# Nanobody variants against endoribonuclease YbeY

Target, endoribonuclease YbeY from Alphaproteobacteria: MSVEIDVIIDSNLWQALPQADAIVRRAIAAAAIHSGSSKGTPEVAIMLTDDADIRILNRQWRKIDKATNVLSFPATPMPGAPAESLGDIAIAFETLQREASDEGKPFENHLSHLAVHGFLHLVGYDHENDEDAEEMESLERKVLADLDIPDPYFP

Starting nanobody, numbered sequentially along the chain: EVQLVESGGGLVQPGGSLRLSCAASGFKSNPPWMSWVRQAPGKGLEWVATINQDPSDIDYVDSVKGRFTISRDNAKKSLYLQMNSLRAEDTAVYYCAAEKAPHGRLGDAVFYRGQGTLVTVSS

Folding the sequences together gives this model.
């Protein structure tokens, strides 16, 4: 599908990766190619933020007062109407950095993975059980392979 | 396919009341958390209230405490917001949101939201 991508840099920490805007746009565009068709060109918003801001969101929405890597907010369309927005994604810089370091991954590759993962949630993929998780992770591998990124789920 | 459909918005005078409803479908189990969020004209999203499944845990943003009451009916897969003593600053599009239970390796969280229902508080 075709999407309009709105990248919001909401933390000074992302100055350490000036190309972050381009990386997430490329990742989401690749994921959109592997996704189904849509009417029009719906919008996706992705907020590149930090642990402090994502902790606030996590506390408000889940009553969990801690940071996490990515939060996804899919917008569900009204029946019979085209969606104007697919929803929103928020990614935390410090959690991303720690995960990339702990797993021995380039920061940029982990960023691309989280952006793809968040986008697949916006288009309706989930991981509520082992079968759905495997389906979504298989598609993530395909998208990341198109970006020349190694399988993120293989040790 | 997950759907969340809000209803009950409209035009109301300051001091008035409205009751919002949200019908949820496409969830494999009752959502662990359901919430109301709102977006005033020209503003970002503001979290309003949240309720867990049983429900043992309910919380509100300070500006609505004592005026708004969140509730849910798991058999009907529905979420409600009773809004009393409405003020002009409560004018917003109100969205129903529901958490989809996580499973998988990343430990991320997903909150589906609907397209919203407009509440206008004006004399």
């Amino acid at each position: 599908m075709s999407v309009e991508i709105d990248v919001i840099i909401d933390s000074n920490l992302w100055q350490a990766l000036p190309q972050a805007d381009a990386i997430v746009r490329r990742a989401i565009a690749a994921a959109a190619i592997h996704s189904g068709s849509s009417k029009g060109t719906p919008e996706v918003a992705i907020m590149l933020t930090d642990d402090a801001d994502i902790r606030i969101l996590n506390r408000q929405w889940r009553k969990i007062d801690k940071a996490t890597n990515v939060l996804s907010f899919p917008a569900t369309p009204m029946p019979g109407a085209p969606a104007e927005s697919l929803g929103d994604i928020a990614i935390a810089f410090e959690t991303l950095q720690r995960e990339a370091s702990d797993e021995g991954k380039p920061f940029e590759n982990h960023l691309s993975h989280l952006a793809v993962h968040g986008f697949l949630h916006l288009v309706g993929y989930d991981h509520e059980n082992d079968e759905d998780a495997e389906e979504m992770e298989s598609l993530e591998r395909k998208v990341l392979a198109d970006l020349d990124i190694p399988d993120p789920y293989f040790p | 396919e997950v759907q969340l459909v809000e209803s009950g918005g409209g035009l109301v005078q300051p001091g008035g009341s409205l009751r919002l409803s949200c019908a949820a479908s496409g969830f494999k189990s009752n959502p662990p958390w359901m919430s109301w969020v709102r977006q005033a004209p020209g503003k970002g999203l503001e979290w309003v209230a949240t309720i867990n499944q049983d429900p043992s845990d309910i919380d509100y943003v300070d500006s609505v405490k004592g005026r708004f009451t969140i509730s849910r009916d798991n058999a009907k897969k529905s979420l409600y917001l009773q809004m009393n003593s409405l003020r002009a600053e409560d004018t917003a599009v109100y969205y129903c949101a529901a958490e989809k239970a996580p499973h998988g390796r990343l430990g991320d969280a997903v909150f589906y939201r609907g397209q919203g229902t407009l509440v206008t508080v004006s004399s």

All structures and outcomes described here came from computational prediction, and no affinity was measured.

## CDR3 at the target's histidines and Trp61

The first candidate carried p.Asp108Thr in the binder's CDR3, and its predicted affinity was lower than that of the starting parent. Asp108 had hydrogen-bonded to the target's His117, His121 and His127. The threonine variant could not be modelled reliably, but a lone hydroxyl was probably a poor substitute for a carboxylate among these histidines. Asp108 stayed.

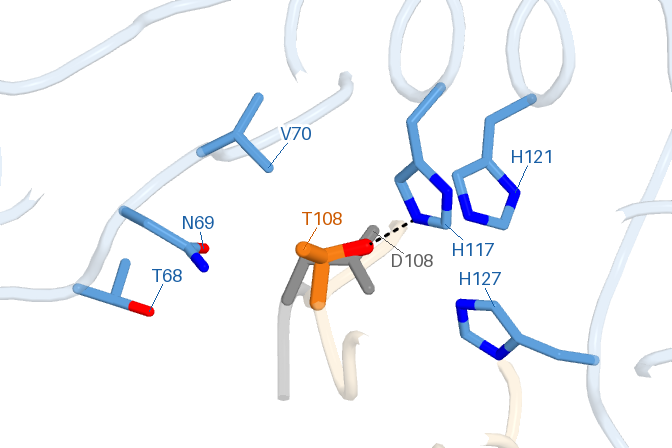
The p.Asp108Thr site, with the old side chain in gray, the new one in orange and target residues, including His117, His121 and His127, in blue. Only one of the repeated predictions is pictured each time, with dashes for its possible hydrogen bonds; the text goes by what most predictions agree on, which may be fewer bonds.

With p.His103Arg, in the same loop, predicted affinity was essentially unchanged. Arginine preserved the backbone hydrogen bonds to the target's His127 and the packing against Glu128 and Asn129, while losing histidine's contacts with Asp130. This suggested that the main chain mattered more here than the side chain. The parent was kept.

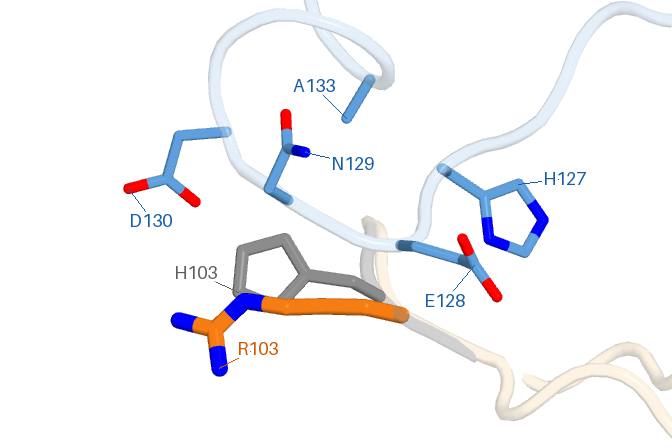
The replacement p.His103Arg beside target His127, Glu128, Asn129 and Asp130.

Further along CDR3, p.Phe111Asn was expected to reduce affinity. Phe111 had rested against the target's Trp61, Arg62 and Phe73, with its backbone bonded to that of Ser72. No trustworthy arrangement emerged for the variant, though a small polar amide seemed ill suited to covering this largely aromatic patch. The candidate was dropped.

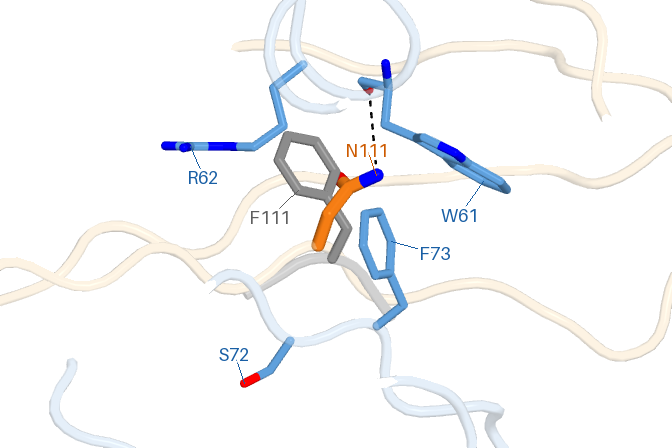
The p.Phe111Asn site with target Trp61, Arg62, Ser72 and Phe73.

The CDR3 replacement p.Pro102Ala made no appreciable difference to predicted affinity. Proline and alanine both only grazed the target's His127, so there was little direct contact to lose. A backbone hydrogen bond from binder Leu106 to target Asn69 disappeared without evident cost, and the parent stood.

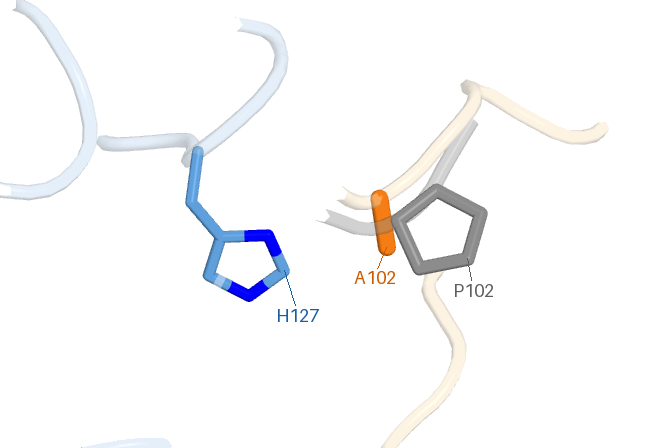
The replacement p.Pro102Ala next to target His127.

The next candidate combined p.Pro102Ser and p.Leu106Phe in CDR3, gave a predicted gain and became the parent. Ser102, like proline, scarcely reached the target's His127. Phe106 took over leucine's packing against target His113, Leu114 and His117, and lay against Asn69 where there had been a backbone hydrogen bond. Binder Asp108 also lost its packing against His117. The larger aromatic ring may have filled this site better, but because the replacements arrived together, neither could be credited alone.

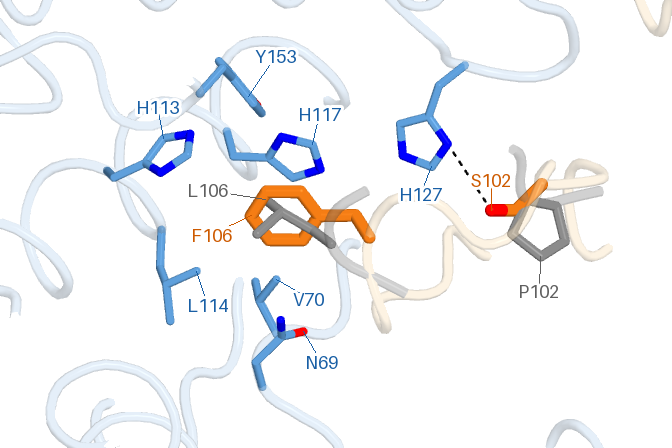
The pair p.Pro102Ser and p.Leu106Phe with target Asn69, His113, Leu114, His117 and His127.

## The target's Ser72 strand and neighbouring surfaces

On this parent, p.Phe111Asn produced a large predicted loss. Once more the variant could not be placed with confidence. The likely cause was again the removal of a hydrophobic side chain from the target's Trp61, Arg62 and Phe73, and asparagine was not carried forward.

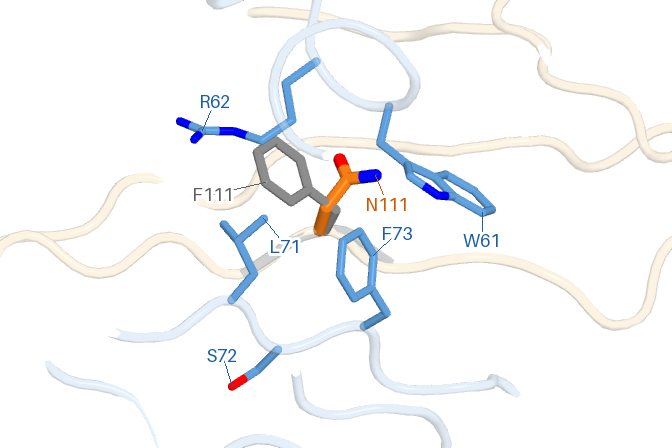
The replacement p.Phe111Asn among target Trp61, Arg62, Leu71 and Phe73.

Predicted affinity was lower with p.Ala109Thr in CDR3. Alanine had touched the target's Arg62 and paired, backbone to backbone, with Ser72. Threonine kept both contacts and added a hydrogen bond to Arg62, packing against Leu71 and a backbone bond to Val70. Further contacts appeared elsewhere, including a salt bridge from binder Lys100 to target Glu128. These additions did not explain the loss, although a branched side chain may have been awkward to accommodate beside the strand. Ala109 was retained.

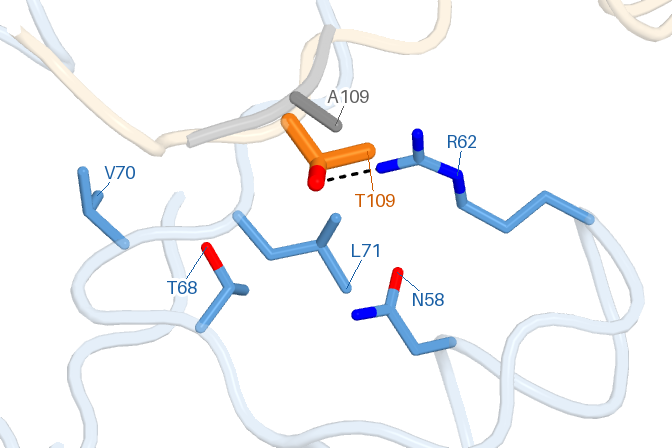
The p.Ala109Thr site with target Arg62, Val70 and Leu71.

Tried in this background, p.His103Arg left predicted affinity about level with the parent's and was not adopted. The main-chain pairing with the target's His127 persisted and was joined by another backbone bond to that residue, while packing shifted from Asn129 to Glu128. This target loop appeared to accept either side chain.

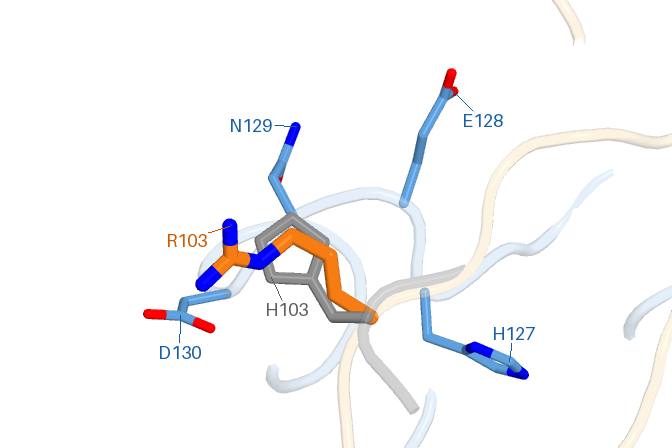
The replacement p.His103Arg along the target stretch from His127 to Asp130.

The candidate with p.Phe111Tyr was predicted to bind about as well as the parent. Tyrosine preserved the ring's contacts with target Trp61, Arg62 and Phe73 and the backbone bond to Ser72. It also reached Leu71 and hydrogen-bonded to Asn58 and Arg62. Elsewhere, binder Lys100 gained a salt bridge to Glu128 and binder Ala109 a backbone bond to Val70, while binder Gly107 lost its bond to Thr68. The hydroxyl's new bonds may only have repaid the cost of taking it out of water. The parent was unchanged.

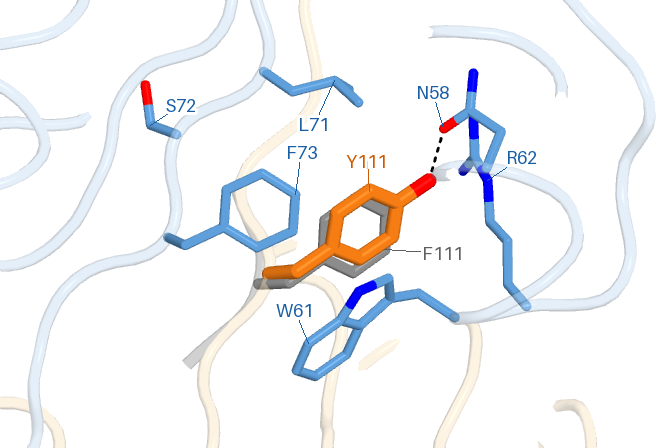
The p.Phe111Tyr site with target Asn58, Trp61, Arg62, Leu71 and Phe73.

A much bulkier side chain, introduced by p.Ala109Trp, was expected to reduce affinity. The indole spread over the target's Asn58, Arg62, Thr68 and Leu71, and the backbone bonded to both Val70 and Ser72. As with threonine, the added contacts gave no account of the result. Together the two variants suggested that this position favored a small residue, so alanine stayed.

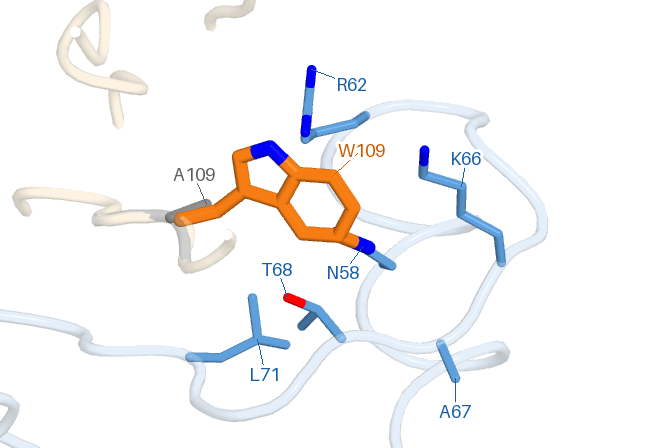
The replacement p.Ala109Trp beside target Asn58, Arg62, Thr68 and Leu71.

The replacement p.Phe106Thr brought a predicted loss. Where phenylalanine had lain against the target's Asn69, His113, Leu114 and His117, threonine made only glancing contact with Asn69, His117 and His127. A new salt bridge between binder Lys100 and target Glu128 did not compensate. This helical surface appeared to need a sizeable hydrophobic group, and Phe106 was kept.

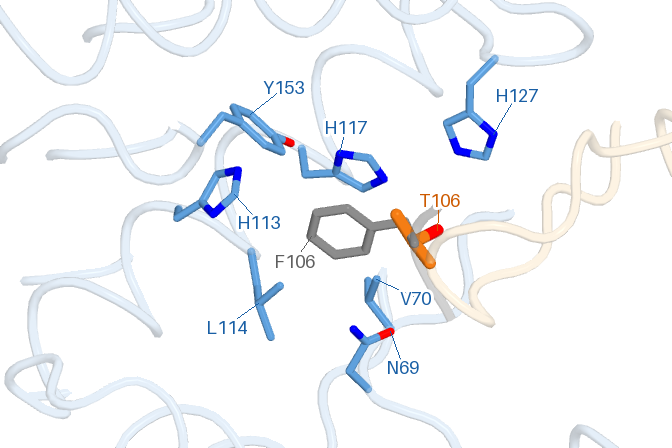
The p.Phe106Thr site with target Asn69, His113, Leu114, His117 and His127.

With p.Phe111Ile, predicted affinity was higher, and this candidate became the parent. Isoleucine engaged the same target residues as phenylalanine, Trp61, Arg62 and Phe73, and held the backbone bond to Ser72. Binder Lys100 gained the salt bridge to Glu128, while binder Trp47 and Tyr112 lost packing against Gln60 and Thr76, respectively. The contacts alone did not explain the gain. Taken with asparagine and tyrosine, it implied that the patch needed nonpolar bulk but not necessarily a ring, and that isoleucine's shape perhaps fitted more comfortably.

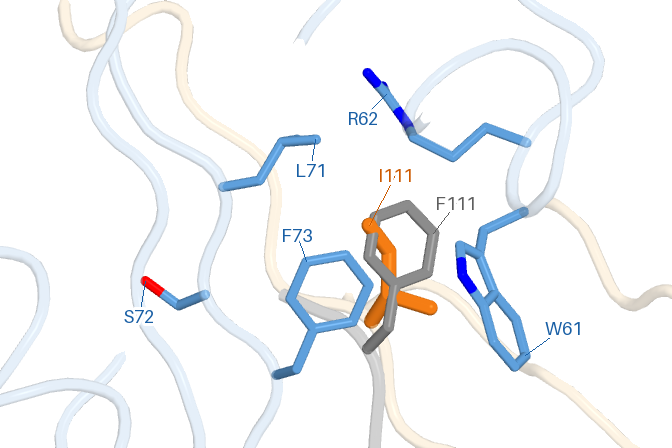
The replacement p.Phe111Ile among target Trp61, Arg62, Ser72 and Phe73.

## The target loops around Pro74 and Glu128

At the end of CDR3, p.Tyr112Trp lowered predicted affinity. Both rings leaned on the target's Pro74, so the larger indole found no new partner, and the contacts offered no clear reason for the loss. Tyr112 remained.

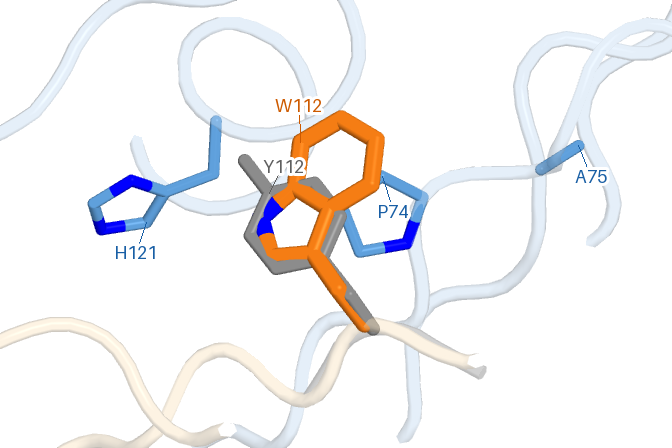
The p.Tyr112Trp site with target Pro74, Ala75 and His121.

Near the start of CDR3, p.Lys100Leu was expected to enhance affinity and was carried forward into a new parent. Lysine had packed against the target's Asp126 and Glu128 and formed salt bridges with both, whereas leucine simply rested against Glu128. Binder Ala101 gained contact with Glu128, binder Trp47 regained Gln60, and binder Val110 lost its packing against Ser72. Salt bridges at a protein surface often return little once the charges have shed water and a flexible side chain has been fixed in place, which may be why plain packing fared better.

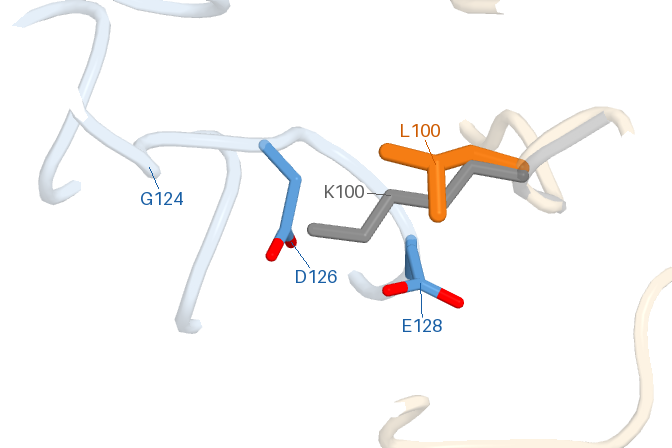
The replacement p.Lys100Leu near target Gly124, Asp126 and Glu128.

On the Leu100 parent, p.His103Arg was neutral for predicted affinity. Arginine kept the main-chain pairing with target His127, added a backbone bond to it and still lay against Glu128 and Asn129. It also exchanged histidine's hydrogen bond to Asp130 for a salt bridge. Even that charge pair made no clear difference, consistent with a position that worked mainly through its backbone. His103 stayed.

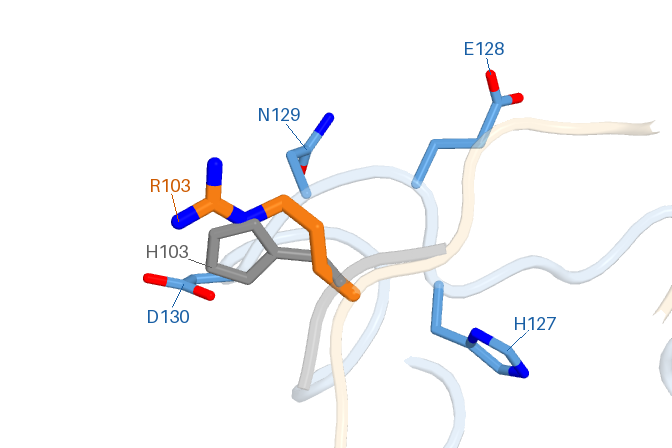
The p.His103Arg site with target His127, Glu128, Asn129 and Asp130.

The candidate carrying p.Leu100Arg showed a predicted loss and was set aside. Arginine restored the packing and salt bridges with the target's Asp126 and Glu128, and binder Val110 touched Ser72 again. Both long, positively charged residues had thus ranked below leucine, supporting the inference that charge pairing here cost more than it returned.

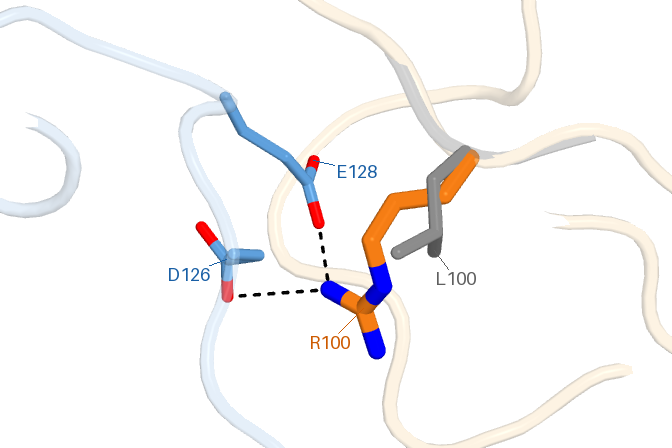
The replacement p.Leu100Arg beside target Asp126 and Glu128.

## The interface as a whole

The best design of the series carried p.Lys100Leu, p.Pro102Ser, p.Leu106Phe and p.Phe111Ile. Its predicted affinity was far higher than that of the starting nanobody, and its interface was modelled with confidence.

Its sequence: EVQLVESGGGLVQPGGSLRLSCAASGFKSNPPWMSWVRQAPGKGLEWVATINQDPSDIDYVDSVKGRFTISRDNAKKSLYLQMNSLRAEDTAVYYCAAELASHGRFGDAVIYRGQGTLVTVSS

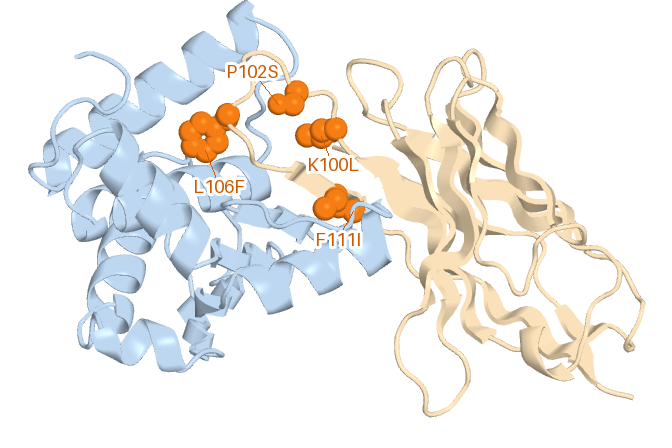
The whole final complex, with the target in pale blue, the binder in pale orange and the side chains that differ from the start as orange spheres.

The predictions favored a binder that engaged YbeY chiefly through CDR3, with Asp108 offering a carboxylate to the target's His117, His121 and His127. On either side they favored hydrophobic anchors: a large residue such as Phe106 against target His113, Leu114 and His117, and isoleucine at 111, ahead of phenylalanine or tyrosine, against Trp61, Arg62 and Phe73. A small Ala109 suited backbone pairing with the target's Val70 and Ser72, and leucine was preferred at binder position 100 despite its acidic neighbours.

Binder position 103 accepted histidine or arginine, both pairing with the backbone of target His127. Ser102 hydrogen-bonded to His127 in the final model, but its own contribution was never isolated. Binder Lys28, Glu99 and Arg113 supplied salt bridges, and framework residues Val37, Leu45 and Trp47 covered the target surface around Gln60 and Trp61, although none of these was varied.

The predictions disfavored threonine in place of Asp108, small polar residues at 106 or 111, larger side chains at 109, tryptophan at 112 and a positive charge at 100. At the positions tested, a side chain of suitable size and character was a better guide to predicted affinity than extra hydrogen bonds or salt bridges.